# Fitting a nanobody to the helices of an Hpt domain

Target, an Hpt domain-containing protein from a Myxococcales bacterium: MYRQNPAIMRLRAAYWASLPRKLDSIEVHCLAARSTAESLIQAVREVGQVKGTAGTIGFPDVAEVMSRLEAALIAYSTGERSWTEIEEALATARITVTSPRSKRRS

Starting nanobody: QVQLVETGGGLVQPGGSLRLSCTASGFTIIGRPLTWYRQAPGKQRELVAVIGSTSNMTNYTDSVRGRFTISRDNTKNMVYLQMNSLKPEDTAVYYCNVHRLSSWGQGTQVTVSS

The predicted pose of the binder on its target:
Amino acid sequence: MYRQNPAIMRLRAAYWASLPRKLDSIEVHCLAARSTAESLIQAVREVGQVKGTAGTIGFPDVAEVMSRLEAALIAYSTGERSWTEIEEALATARITVTSPRSKRRS
Amino acid sequence: QVQLVETGGGLVQPGGSLRLSCTASGFTIIGRPLTWYRQAPGKQRELVAVIGSTSNMTNYTDSVRGRFTISRDNTKNMVYLQMNSLKPEDTAVYYCNVHRLSSWGQGTQVTVSS
Repeated sequence: MYRQNPAIMRLRAAYWASLPRKLDSIEVHCLAARSTAESLIQAVREVGQVKGTAGTIGFPDVAEVMSRLEAALIAYSTGERSWTEIEEALATARITVTSPRSKRRS
Repeated sequence: QVQLVETGGGLVQPGGSLRLSCTASGFTIIGRPLTWYRQAPGKQRELVAVIGSTSNMTNYTDSVRGRFTISRDNTKNMVYLQMNSLKPEDTAVYYCNVHRLSSWGQGTQVTVSS
């Protein structure tokens, strides 16, 4: 968010570094969501946590892809959308969290 | 040519163990989530286990949790399913799959019967 505060810069950097592992956890729950309601519930919870934190700490692009993944999971749970949309949203999220120089503050 | 080959199935008594293997060729499993599915006669294919793309994060369907263990060996391009405390309900053809891959192998038959 601000480059002028070293503590905030370190917090944002640490959070960014944690995103691939957080996405790994989301991924295994998404992939199991067709088989168990618990996995679907957990996937939605973890996606919501990353969406909220990323938006607050200054990664709006991460928050946006998590919002899309959250929406796809919820629509899947109600029968409104297919599994394919979860797969597409998950792939987009992976690209977003592994592209460190393309997502400055935007 | 992309190919998945499942092996290690067989006939086993209840309470027994089997280790399934899946060999991938024509592509690398590195960076991809890996899954095991099973299909019993007259039923739809169901997920059994999943392992994440870059970590040892795993998930399981409830009926096998605590009894089955999925693992991967990226250097051999293989995925495994260790199956312990087998029950007649585990009888099925088992398939491995790689996330976003649309083709399936022939599977390996597991039969749990006394």

The site is mostly helical. On the target, acidic Asp24 and Glu27 lie beside hydrophobic Val28, Leu31 and Ala32, while another stretch contributes Glu87, Leu90, Ala91 and Arg94. The nanobody meets this surface mainly with CDR2, helped by CDR1, CDR3 and its framework. Residues are numbered sequentially along each chain, without an antibody numbering scheme.

All structures and outcomes here are computed, not measured. Each variant carries replacements in the nanobody and is compared with the template, the best design so far.

## 1. What does P33T + N59G do?

Prediction: The modelled interface deteriorates. In the template, CDR1's Pro33 rests on target Glu27 and Leu31, while CDR2's Asn59 touches target Val28 and Ala32 and hydrogen-bonds to Ser39. Glycine cannot supply that side-chain bond, but with no reliable pose, the cause stays open.

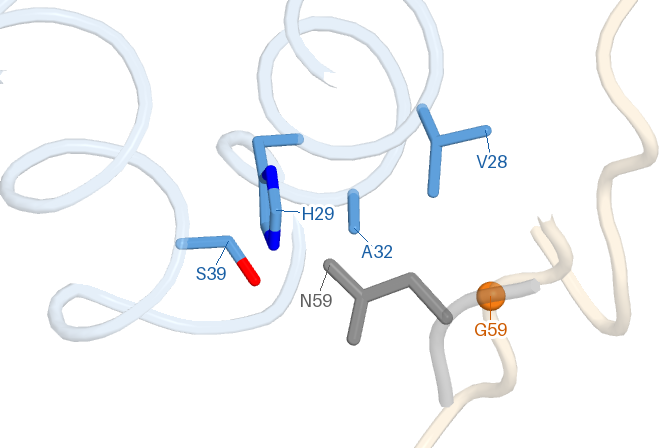
N59G near target Val28, Ala32 and Ser39, with the old side chain gray, the new one orange and the target blue. These views use one predicted model apiece and draw its polar contacts as dashes; a bond that most other predictions lack is treated as absent in the text.

## 2. How does P33F + I51N fare?

Prediction: The modelled interface deteriorates sharply, leaving no dependable pose. Phenylalanine may crowd proline's spot by target Leu31. CDR2's Ile51 only grazes target Val28, so a polar replacement there might matter more to the nanobody's own packing.

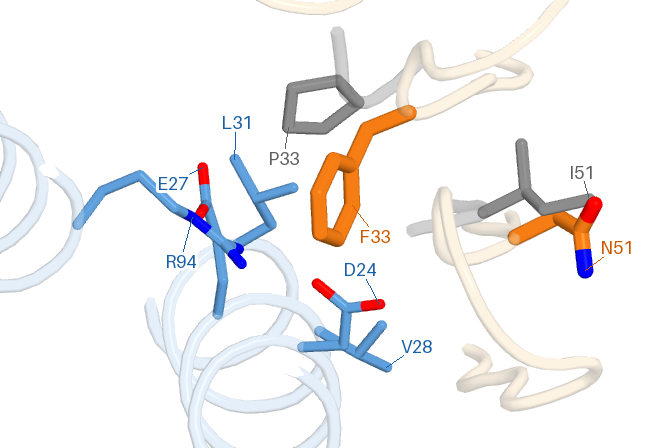
P33F + I51N beside target Glu27, Val28 and Leu31.

## 3. What comes of P33H + S55K?

Prediction: A large deterioration of the modelled interface follows. CDR2's Ser55 sits against target Asp24, so lysine looks like a natural charge partner. Yet with histidine also replacing Pro33, no convincing pose emerges.

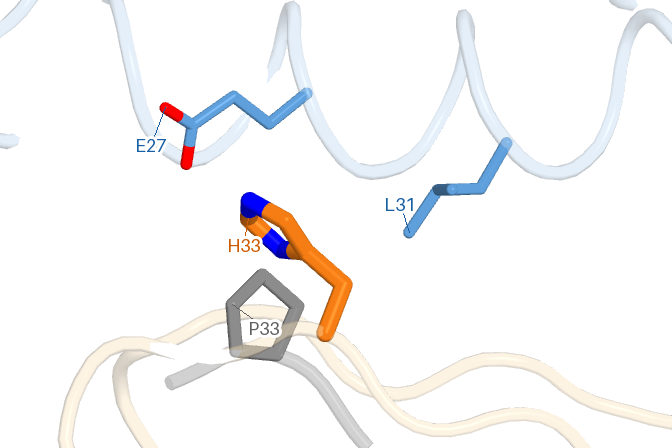
P33H next to target Glu27 and Leu31.

## 4. What about T54V + T58V?

Prediction: The modelled interface deteriorates and its geometry becomes uncertain. Both CDR2 replacements trade a hydroxyl for a methyl group. Thr58 hardly reaches target Val28, but Thr54 hydrogen-bonds to target Asp24, making its hydroxyl the likelier loss.

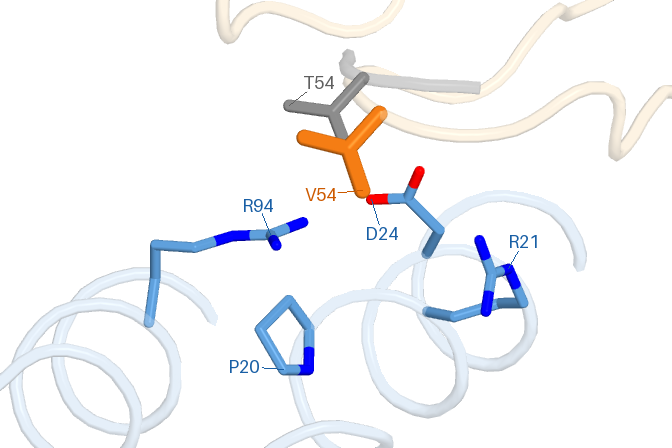
T54V with target Arg21 and Asp24.

## 5. Where does I51V + N59L lead?

Prediction: The modelled interface holds about level. Val51 brushes target Val28 as isoleucine does. Leu59 keeps target Val28 and gains His29, but gives up Ala32 and the bond to Ser39. CDR3's Arg100 adds a hydrogen bond to the target Glu87 backbone. Gains and losses may cancel, and the template stays.

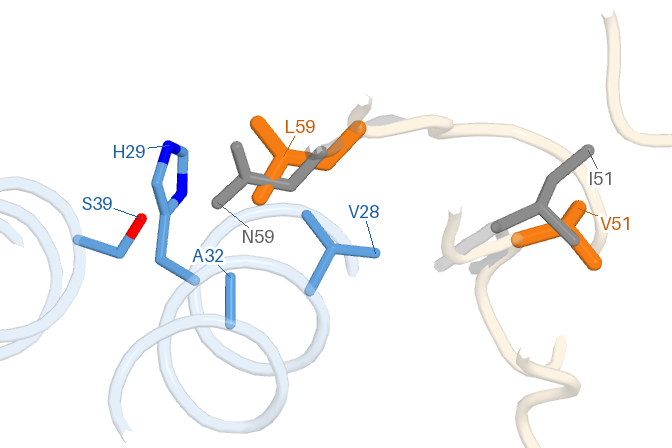
I51V + N59L near target Val28, His29, Ala32 and Ser39.

## 6. What is the effect of M57I + H99Q + S102D?

Prediction: Little changes in the modelled interface overall. CDR2's Ile57 keeps methionine's contacts with target Ser25 and Val28, adding Arg21 and Asp24. In CDR3, position 99 shifts from target Glu87 to Leu31, and position 102 makes no lasting contact either way. The replacements are not adopted.

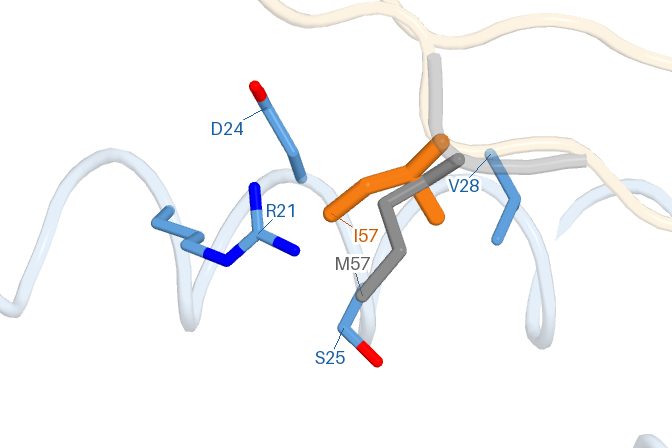
M57I against target Arg21, Asp24, Ser25 and Val28.

## 7. What happens with V50W + T54N?

Prediction: The modelled interface deteriorates severely, with no trustworthy pose. CDR2's Val50 nestles against target Val28 and Leu31, where tryptophan is probably too large. Asparagine may also fail to reproduce Thr54's bond to target Asp24.

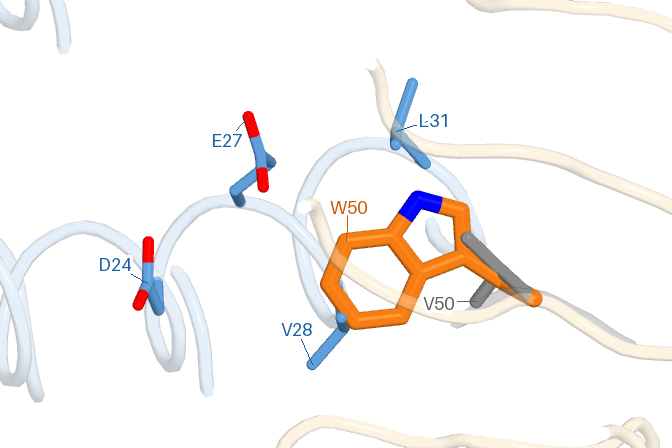
V50W laid onto the template's pose, by target Val28 and Leu31.

## 8. How does P33A + S55R + N59A compare?

Prediction: Here the modelled interface deteriorates greatly. Alanine removes Asn59's means of bonding to target Ser39, arginine puts a long chain beside target Asp24, and position 33 loses its ring. Without a settled pose, these effects cannot be separated.

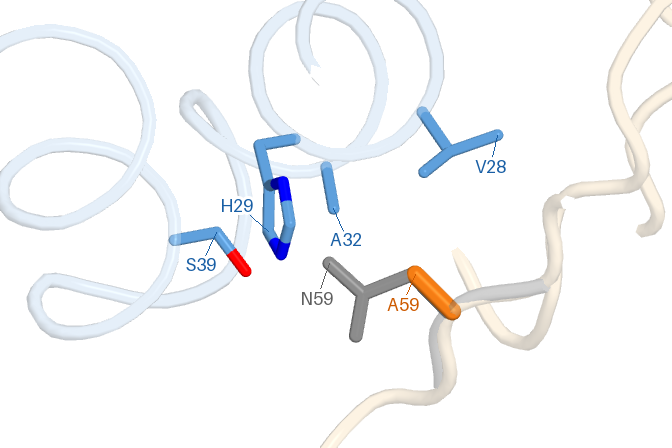
N59A overlaid on the template's pose, near target Val28, Ala32 and Ser39.

## 9. What does S55L + H99A bring?

Prediction: The modelled interface deteriorates, and the nanobody's placement is unclear. Leucine sets a greasy group by the charged target Asp24, while alanine removes the ring that leans on target Glu87. Either could be costly.

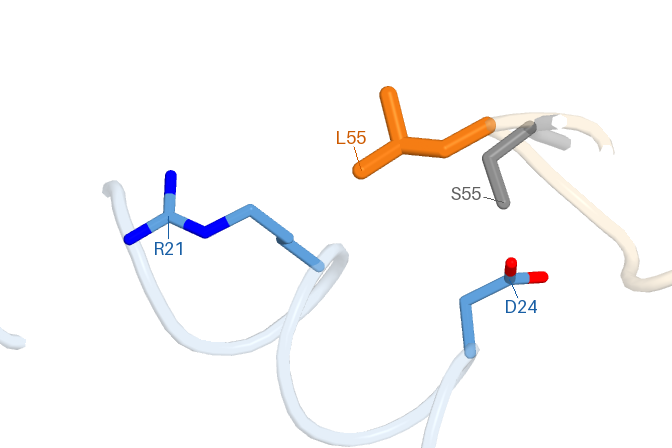
S55L beside target Arg21 and Asp24.

## 10. What follows from P33R + V50F?

Prediction: The deterioration in the modelled interface is steep. Pro33 and Val50 both touch target Leu31, and enlarging them together may overfill that space. Arginine could in principle pair with target Glu27, but no reliable pose supports this.

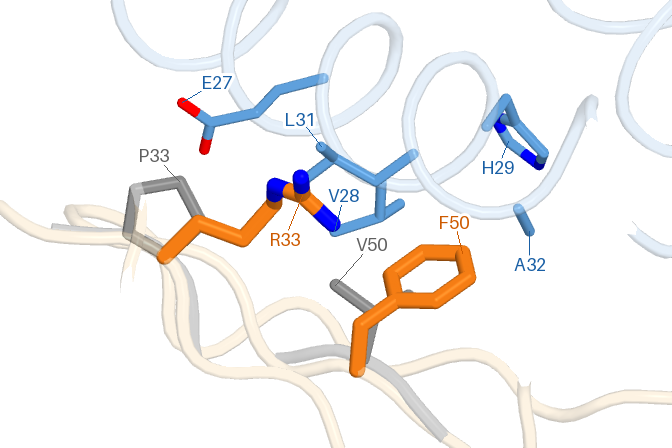
P33R + V50F placed on the template's pose, around target Glu27, Val28 and Leu31.

## 11. How does S53D + R100Q turn out?

Prediction: The modelled interface deteriorates heavily, and no firm pose is found. CDR2's Ser53 hydrogen-bonds to target Glu27 and Arg94. Aspartate might suit the arginine but would likely repel the glutamate. Glutamine also removes Arg100's positive charge from the vicinity of target Glu87.

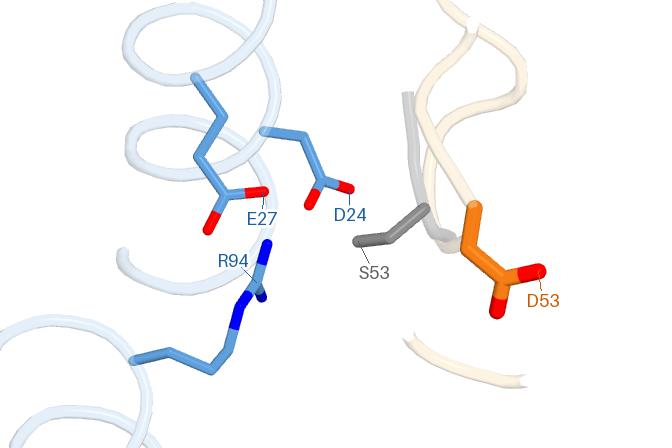
S53D among target Asp24, Glu27 and Arg94.

## 12. And V50T + S55D?

Prediction: Again the modelled interface deteriorates sharply. Threonine matches valine's shape but brings a hydroxyl to hydrophobic target Val28 and Leu31. Aspartate puts a like charge beside target Asp24. Both mismatches are plausible, though the pose is too uncertain to check.

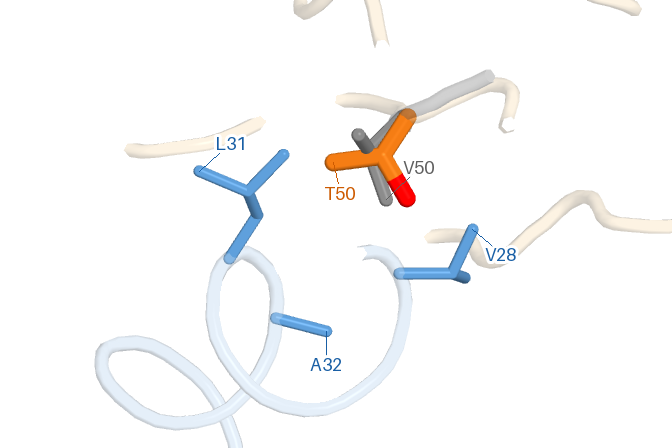
V50T facing target Val28, Leu31 and Ala32.

## 13. What results from G52M + R100D?

Prediction: The modelled interface deteriorates substantially, with no credible pose. CDR2's Gly52 skims target Glu27 and Val28, probably leaving too little room for methionine. Asp100 reverses the charge near target Glu87.

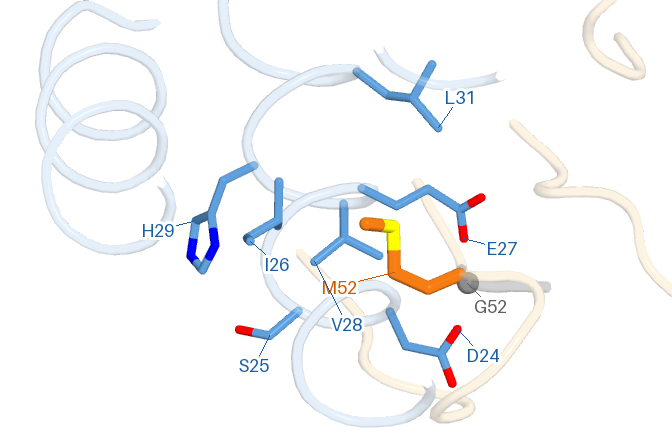
G52M superimposed on the template's pose, near target Asp24, Glu27 and Val28.

## 14. What does P33A + H99F do?

Prediction: The modelled interface improves, and this variant becomes the template. Ala33 keeps target Glu27 but releases Leu31. Phe99 retains histidine's contact with target Glu87 and extends to Leu31, Leu90 and Ala91.

A hydrophobic ring suits this patch and may take over proline's role at target Leu31, although neither replacement is tested alone. P33A also appears in variant 8, so its value may depend on its companions.

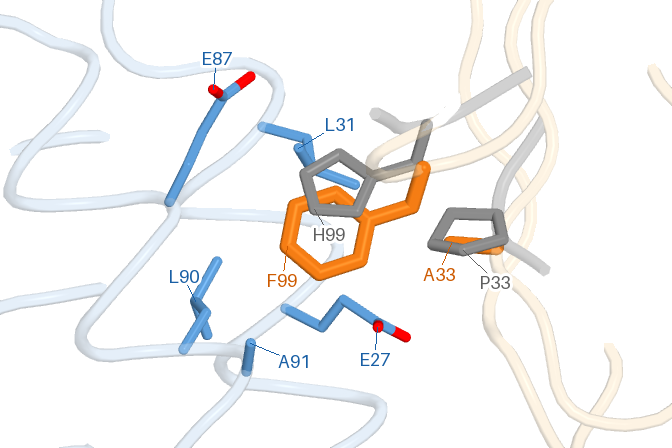
P33A + H99F with target Glu27, Leu31, Glu87, Leu90 and Ala91.

## 15. What about I51L + G52R + R100N?

Prediction: The modelled interface deteriorates drastically and loses its defined pose. Arginine, like methionine, may be too long for position 52. Asparagine replaces Arg100, which now rests on target Ala91, while the effect of Leu51, at a position that scarcely meets the target, is unclear.

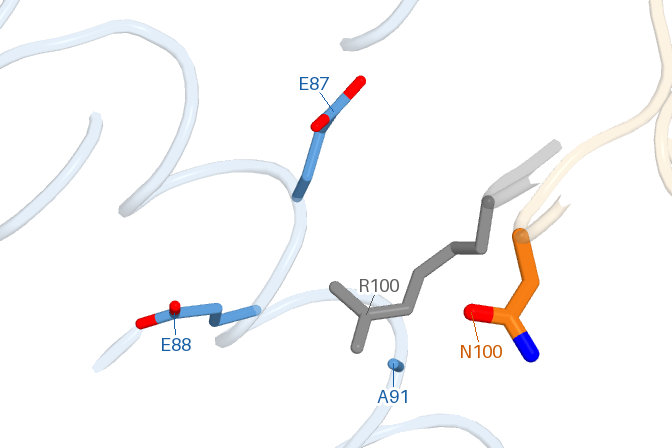
R100N laid onto the template's pose, by target Glu87, Glu88 and Ala91.

## 16. How does S55T + M57I fare?

Prediction: An improvement in the modelled interface makes this the new template. Ser55 by now hydrogen-bonds to target Asp24 through backbone and side chain. Threonine preserves that bonding and adds packing against target Arg21 and Asp24. Ile57 also reaches target Arg21, while keeping Asp24, Ser25 and Val28.

Small branched side chains seem to fit this helix face, even though Asn59 slips off target Ala32 and Phe99 off Ala91. M57I is also in the level variant 6, so the credit stays with the pair.

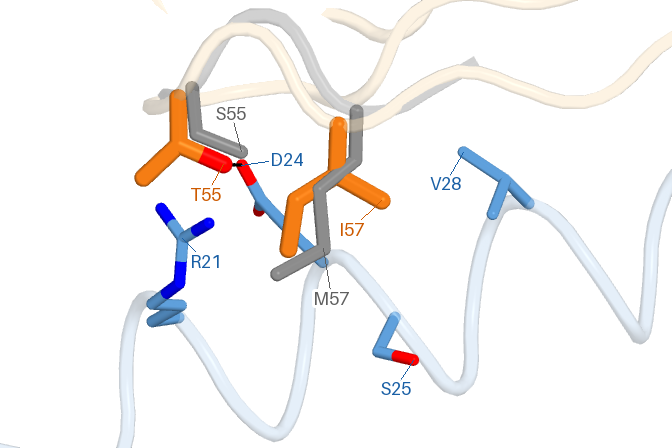
S55T + M57I along target Arg21, Asp24, Ser25 and Val28.

## 17. What comes of S53N + T54M?

Prediction: The modelled interface deteriorates by a wide margin. Position 53 loses its hydrogen bonds to target Glu27, and its backbone bonds to Asp24 instead. Met54 merely brushes target Asp24, where threonine bonds through backbone and side chain. Asn59 loses a bond to the target Val28 backbone. Phe99 gains contact with target Glu27, apparently poor compensation for the disrupted network.

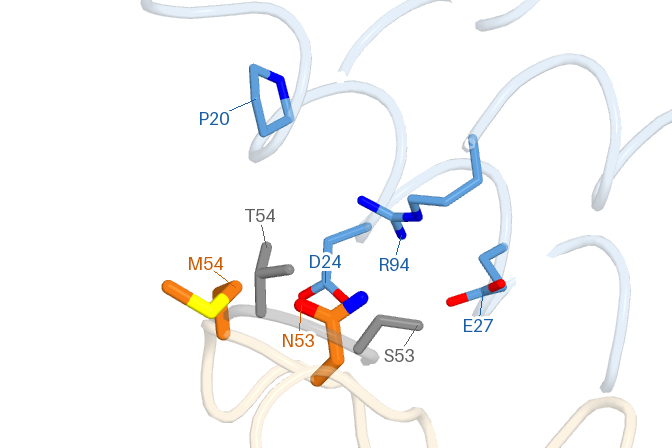
S53N + T54M near target Asp24, Glu27 and Arg94.

## 18. What happens with T28S + I30E + G52A?

Prediction: The modelled interface improves, and the replacements are kept. The nanobody's CDR1 positions 28 and 30 make no consistent target contact before or after. Gly52 lightly touches target Asp24, Glu27 and Val28, whereas Ala52 packs against Asp24. A methyl group may fill a gap too small for methionine or arginine, though indirect help from CDR1 cannot be excluded.

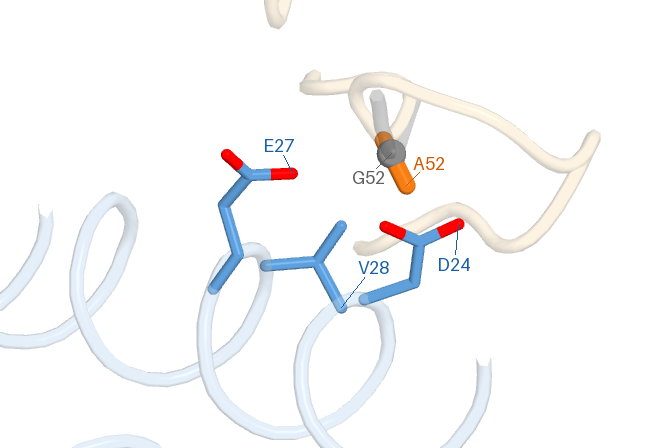
G52A beside target Asp24, Glu27 and Val28.

## What this target wants from a binder

Variant 18 is the best design overall, with a confidently modelled interface greatly improved over the start. It carries T28S + I30E + P33A + G52A + S55T + M57I + H99F.

Final nanobody: QVQLVETGGGLVQPGGSLRLSCTASGFSIEGRALTWYRQAPGKQRELVAVIASTTNITNYTDSVRGRFTISRDNTKNMVYLQMNSLKPEDTAVYYCNVFRLSSWGQGTQVTVSS

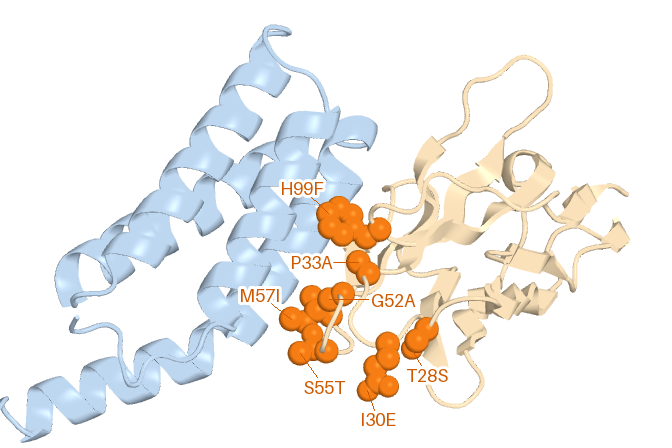
The final complex, with the target pale blue, the nanobody pale orange and side chains that differ from the start as orange spheres.

The predictions favor short hydroxyl side chains against the target's acids: Ser53 bonding to Glu27, and Thr54 and Thr55 to Asp24, each assisted by its backbone. Next door, they favor a small Ala52 and a branched Ile57 lying along the target helix.

The target's hydrophobic surface is best served in these models by compact Val50 on Val28 and Leu31, framework Leu47 on Ala32, and aromatic Phe99 on Leu31 and Leu90, accompanied by a small Ala33. Asn59 bonds to target Ser39 and the Val28 backbone, though a variant with leucine there holds level. Arg100, on target Ala91, seems worth keeping, since every variant replacing it fares much worse.

The predictions discourage bulk at nanobody positions 33, 50 and 52, a polar group at 50, charged or long side chains at 55, and loss of the hydroxyls at 53 and 54. Because replacements always come in groups, these are inferences from combinations rather than rules established one position at a time.